User: The target is a bacterial thioredoxin-like fold domain-containing protein: MEPHEKATQDCLAIEDDGAALACLKKVIEQYSDSDSCRPKLVLLVQEGCMPCKEEAALHKDDIARGIVQKISVNSSEGFAIAKKNDIFRIPSLLLLDCHDNLIMPV

The starting nanobody is: QVQLQESGGGLVQAGGSLRLSCAASGSSISDLPAGWYRQAPGKQREFVAISEDDHAIYAGSVKGRFTISRDNAKNTVYLQMNSLEPEDTAVYYCNVLDDDTDYWGQGTQVTVSA

Predicted complex (target, then binder):
Amino acid sequence: MEPHEKATQDCLAIEDDGAALACLKKVIEQYSDSDSCRPKLVLLVQEGCMPCKEEAALHKDDIARGIVQKISVNSSEGFAIAKKNDIFRIPSLLLLDCHDNLIMPV
Amino acid sequence: QVQLQESGGGLVQAGGSLRLSCAASGSSISDLPAGWYRQAPGKQREFVAISEDDHAIYAGSVKGRFTISRDNAKNTVYLQMNSLEPEDTAVYYCNVLDDDTDYWGQGTQVTVSA
């Protein structure tokens, strides 16, 4: 098991959702090295979506630091992630593996 | 260049249904993202739905009530609206994205009476 996979599993064992999310954000920041297959947090959004703007504001510091990736479903990447993982509603905050497979909705 | 024409709007009682159509001309939209937005008086334009390939994404407020679909033979995108509520009253706009260019129709009015 790769180190980031174990760290991710340890975070997911935390019962408190807020603490689990904070744990995941630390793992993502710690394993930001481009040579490793690591999890990502992706916030799927769309222009003209006020709930999307509200959700992005809750994560604005993490988006600015690259811990949460805000991706429009109007983009090829965003739509592909949504289609692959059967995401039918936005906003959606997703924990993905490095191949864009859904680990869990957050 | 893509030209879009919406139709199918009108007056309907709450709980009713309408089907909007967006006919495209100029070029095929089969491989392009296409969707619907709406704008009520005094409000910002609001995302409703987008479709690409065989997948669709909806605003949470309409999921389960609205369905976007396509008829490639007619180069047309549809929005089936069920269980309509007065808050759905708006001008509905079709949108197509070709590369980085958004194309918009003129809009069709939907009015839902109590």

Where do they meet?

Model: Mainly where the nanobody's CDR2 covers a target helix bearing F79, A82 and K83 and the following loop, D86 to I90. The binder's framework also contributes: F47 meets target Q46, G48 and I90, and K63 meets target F88 and R89. Numbering is sequential along each chain, not an antibody scheme. All structures and outcomes here are computed predictions, not assay results.

User: Binder E52 rests on target F79, and binder L97, in CDR3, grazes target N74. Does E52P+L97F outperform the start?

Model: No, it is predicted to underperform, so the start remains the incumbent, the best design so far. The variant's placement is uncertain. Proline may distort CDR2, but either change could be responsible.

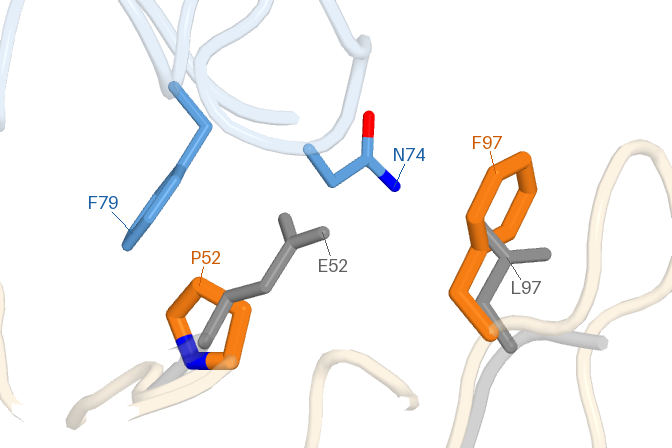
E52P+L97F beside target N74 and F79, with old side chains gray, new ones orange and target residues blue. Throughout, dashed lines are the polar contacts of just the one model drawn; a bond that most other predictions lack is treated as absent in the text.

User: Binder Y58 makes backbone hydrogen bonds with target F88 and I90, while binder A59 brushes target R89 and I90. Does Y58W+A59R qualify as an improvement?

Model: It doesn't; predicted binding falls sharply. No reliable arrangement emerges, perhaps because the larger side chains disturb the close backbone pairing.

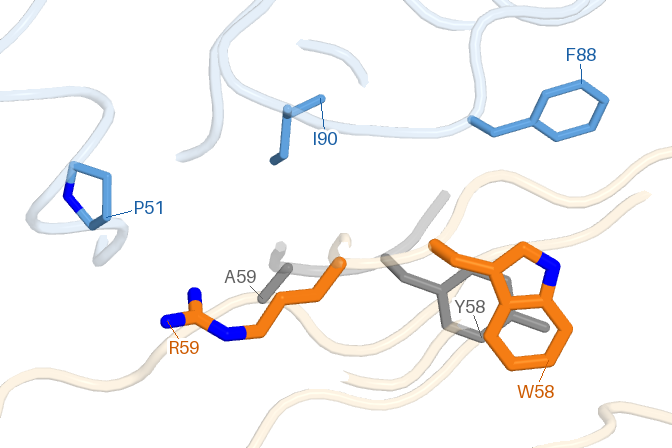
Y58W+A59R with target P51, F88 and I90.

User: Binder S51 skims target F79, and binder D53 forms a salt bridge with target K83. Is S51M+D53Y likely to gain or lose affinity?

Model: It is expected to lose affinity. Its contacts are unresolved, but tyrosine cannot supply the negative charge that pairs with lysine, which may contribute.

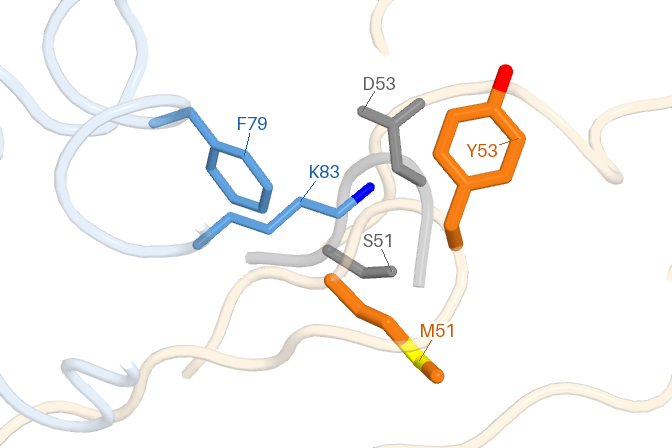
S51M+D53Y with target F79 and K83.

User: I50S+D53Q replaces that same aspartate along with binder I50, which lightly touches target Q46, N74 and F79. Does it beat the incumbent?

Model: No, it is predicted to bind less well, with no dependable placement. Glutamine is polar but uncharged, and serine gives up hydrophobic bulk; either could matter.

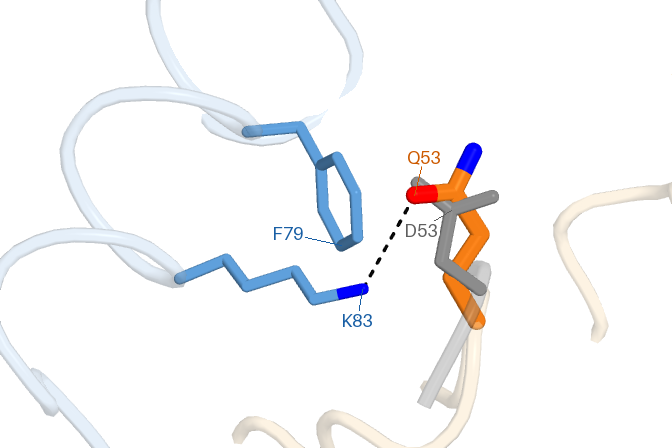
D53Q with target F79 and K83.

User: E52I+D53Y alters the binder's contacts with target F79 and K83. Does it earn a place if I only fund improvements?

Model: It doesn't; computed binding drops steeply. The geometry is uncertain, though replacing neighboring acids with bulky residues could reshape the loop as well as remove the salt bridge.

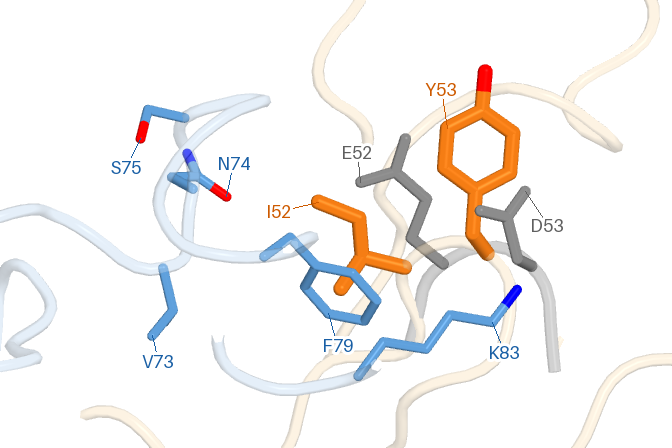
E52I+D53Y laid onto the earlier design's pose, with target V73, N74, S75, F79 and K83.

User: Assess D53S+A56I. Binder D53 pairs with target K83, and binder A56 just reaches target I87 and F88.

Model: A large affinity loss is predicted, without a clear binding mode. Losing the charge is again a suspect, and isoleucine might crowd the target loop.

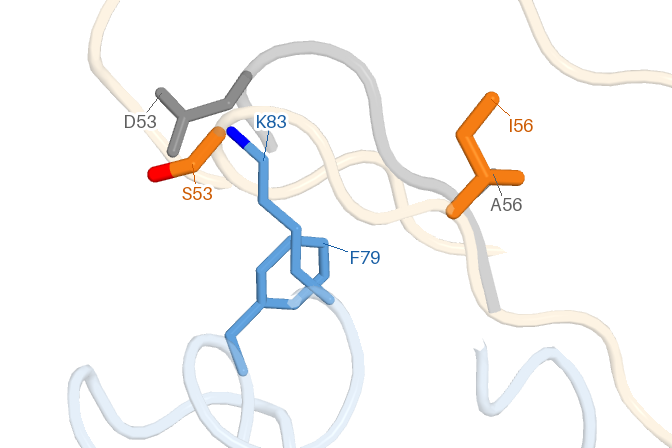
D53S+A56I laid onto the earlier design's pose, with target F79 and K83.

User: Binder L97 only grazes target N74. Does L97R alone outperform the incumbent?

Model: Yes, by a wide predicted margin, and it becomes the incumbent. Arginine also only grazes target N74, so the contacts don't explain the gain. A charged side chain may suit this polar edge better than leucine.

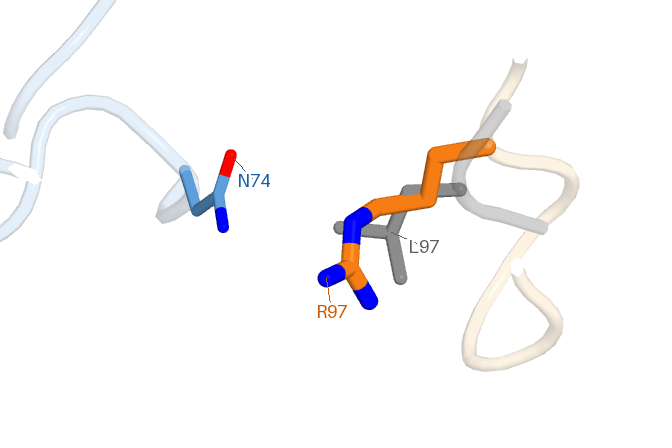
L97R beside target N74.

User: Binder H55 lies against target F79, A82, K83, D86 and F88 and hydrogen-bonds to the backbone of target I87. Does adding H55F make the cut?

Model: It doesn't; predicted binding is flat, so histidine stays. Phenylalanine keeps those neighbors and trades the hydrogen bond for packing against target I87, while binder D53 stops packing against target K83. The gains and losses may cancel.

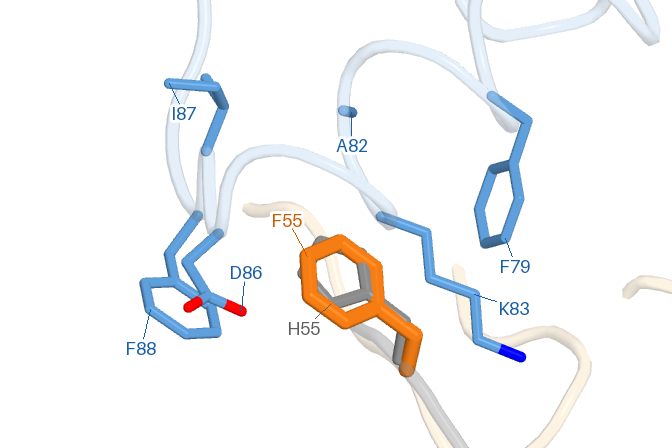
H55F among target F79, A82, K83, D86, I87 and F88.

User: Binder S51 now has no steady target contact, and binder E52 rests on target F79. Should S51E+E52R gain or lose affinity?

Model: It is predicted to gain, and both changes join L97R in the incumbent. Binder E51 brushes target F79, while binder R52 lies against that ring and hydrogen-bonds to target S76. Arginine's long stem and polar tip may suit this spot, but the two changes' contributions can't be separated.

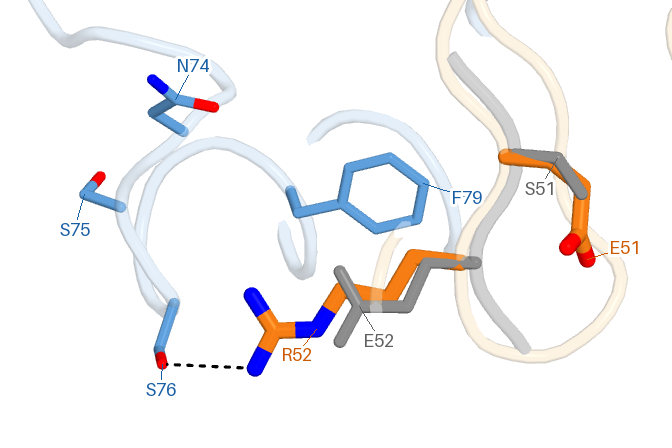
S51E+E52R with target N74, S75, S76 and F79.

User: Binder R52 touches target S76 and F79; binder I57 nestles among target V73, F79, A82, R89 and I90. Does R52K+I57L do better?

Model: No, they are predicted to perform alike, and the incumbent stays. Lysine keeps target F79 but loses the bond to S76. Leucine swaps target R89 for I87 and F88, and binder D53 loses its packing against target K83. Similar size and chemistry probably make the pair tolerable.

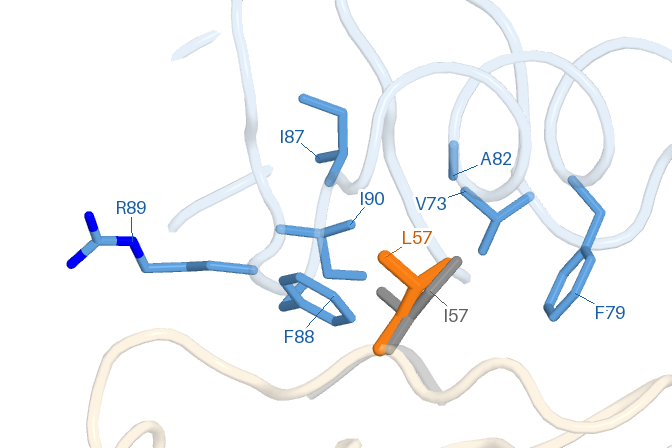
I57L among target V73, F79, A82, I87, F88, R89 and I90.

User: R52W+I57W replaces the same two binder residues, both touching target F79. Is it worth my budget?

Model: It isn't; modelled binding is far weaker, and the complex is poorly defined. Tryptophan may be too large for the hydrophobic space around binder position 57, although either ring could interfere.

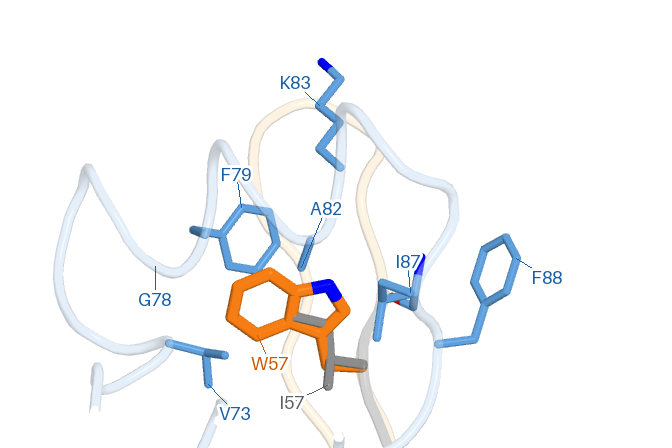
I57W laid onto the earlier design's pose, with target residues including V73, F79, A82 and F88.

User: Assess R52T+Y58I. Binder R52 meets target S76 and F79, and binder Y58 pairs with the backbone of target F88 and I90.

Model: Expect a large loss of affinity. No placement is trustworthy. Threonine has less reach than arginine, and tyrosine's ring may help support the paired backbone.

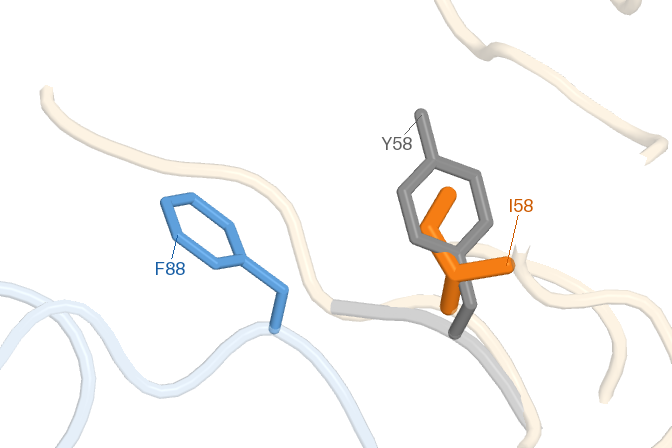
Y58I laid onto the earlier design's pose, beside target F88.

User: R52L+D53P changes that arginine and binder D53, which now touches target K83 and makes a backbone hydrogen bond with it. Does this outperform the incumbent?

Model: No, it is predicted to fall far short, with its contacts unresolved. Proline restricts the backbone and lacks an amide hydrogen, so it may upset this turn.

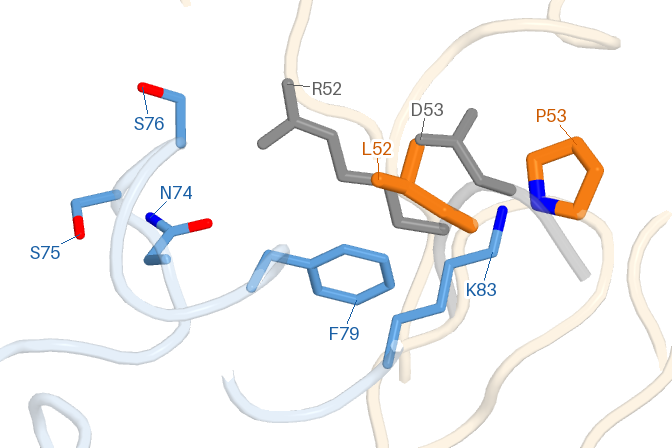
R52L+D53P with target N74, S75, S76, F79 and K83.

User: Does R52Q alone qualify, given that binder R52 bonds to target S76 and leans on target F79?

Model: It doesn't; computed binding is level, and arginine stays. Glutamine retains only the target F79 contact, suggesting that the hydrogen bond and positive charge are dispensable. The earlier gain may owe more to removing binder E52 or adding E51.

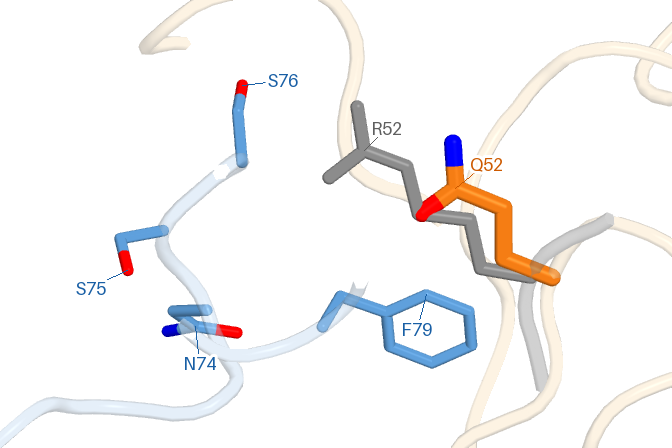
R52Q with target N74, S75, S76 and F79.

User: Binder I57 sits in the patch around target V73, F79 and I90, and binder A59 skims target R89 and I90. Which way does I57Y+A59Y move affinity?

Model: Steeply down, in the prediction. The fit is uncertain, but rings on both sides of binder Y58 could push the paired backbones apart.

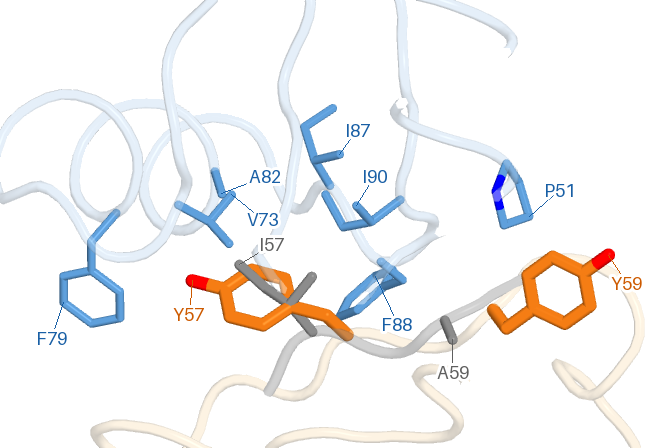
I57Y+A59Y with target residues including P51, V73, F79 and I90.

User: Binder I50 brushes target Q46, N74 and F79. Binder H55 sits between the target's helix and loop, bonding to the backbone of A82 and I87. Does I50M+H55F beat the incumbent?

Model: Yes, predicted binding improves, and both changes carry forward. Binder M50 presses against target V73 and F79, and binder F55 against target F79, A82, K83, D86, I87 and F88. Binder D53 shifts its packing from target K83 to F79, and binder I57 loses target A82. Since H55F alone is neutral in an earlier background, flexible methionine plausibly helps by filling out the hydrophobic patch, perhaps in concert with phenylalanine.

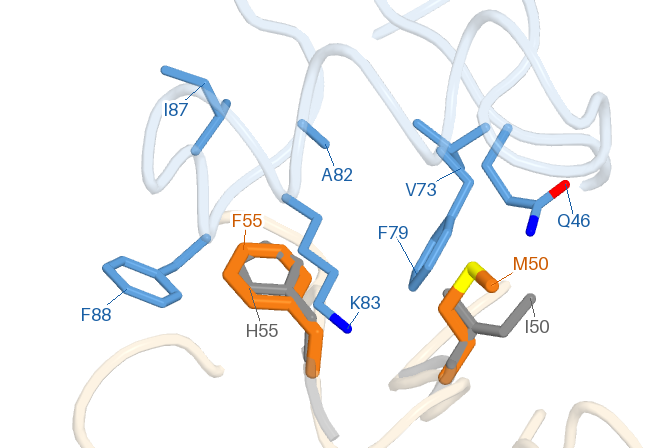
I50M+H55F with target residues including Q46, V73, F79, A82 and F88.

User: Binder F55 occupies that helix-loop junction, and binder I57 touches target V73, F79 and I90. Does F55Y+I57F merit funding?

Model: It doesn't; predicted binding plunges, leaving no credible arrangement. The added hydroxyl may be hard to bury, or a ring at binder position 57 may not fit.

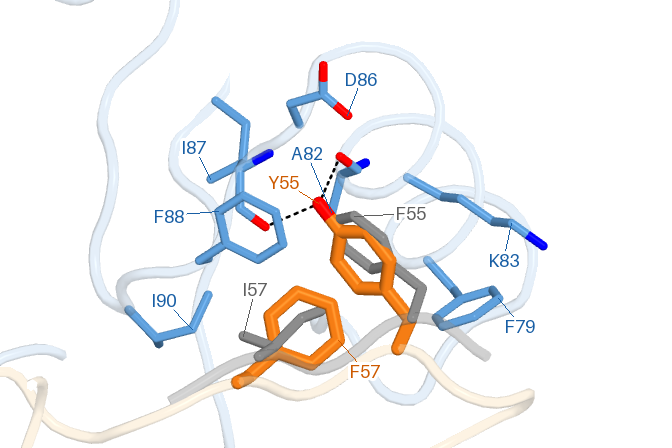
F55Y+I57F with target residues including F79, A82, I87, F88 and I90.

User: Assess R52V+F55Q. Binder R52 now touches just target F79, while binder F55 spans the junction from target F79 to F88.

Model: It is predicted to lose much affinity. The new contacts are unclear, but glutamine probably cannot replace the ring's broad hydrophobic surface, and short, branched valine may add to the cost.

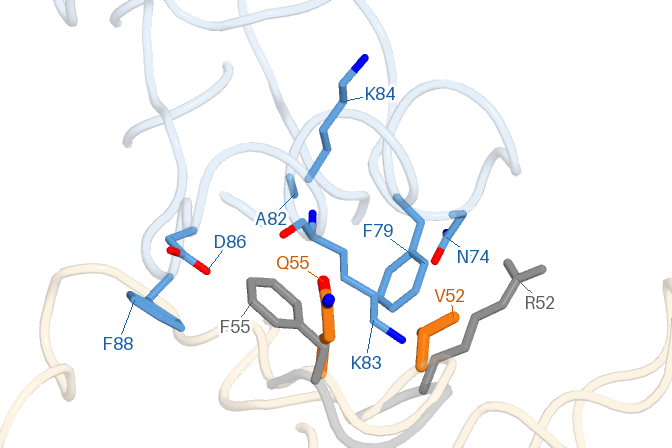
R52V+F55Q laid onto the earlier design's pose, with target residues including N74, F79, K83 and F88.

User: Which design is best overall, and what does this target want?

Model: The best, predicted to bind far better than the start and with a confidently modelled interface, carries I50M+S51E+E52R+H55F+L97R: QVQLQESGGGLVQAGGSLRLSCAASGSSISDLPAGWYRQAPGKQREFVAMERDDFAIYAGSVKGRFTISRDNAKNTVYLQMNSLEPEDTAVYYCNVRDDDTDYWGQGTQVTVSA

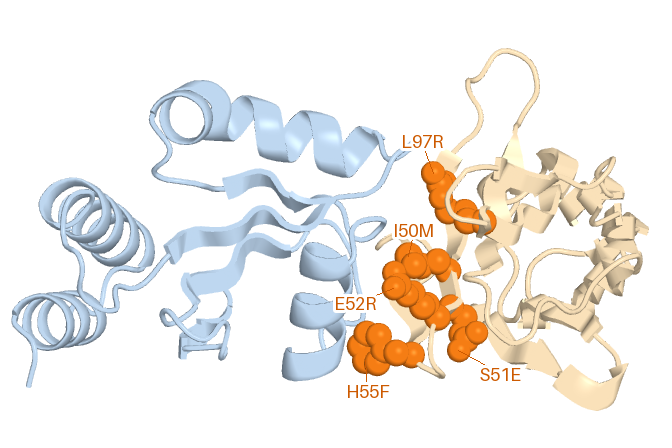
The whole final complex, with the target pale blue, the binder pale orange and side chains that differ from the start as orange spheres.

The predictions favor hydrophobic cover around target V73, F79 and the adjoining loop: on the binder, methionine at 50 together with phenylalanine at 55, and isoleucine or perhaps leucine at 57. Backbone hydrogen bonds flank this patch, from binder F47 to target G48, binder Y58 to target F88 and I90, and binder G60 to target I90.

They also favor arginine at binder 97, near target N74, the only gain traced to a single change. Binder 52 suits a long polar side chain such as arginine, lysine or glutamine alongside E51, and binder D53 is best kept near target K83.

They disfavor variants that replace binder D53 or Y58, put aromatics at 57, add bulk at 56 or 59, or make 52 short or hydrophobic. All those losses come from paired changes, so each individual warning is tentative.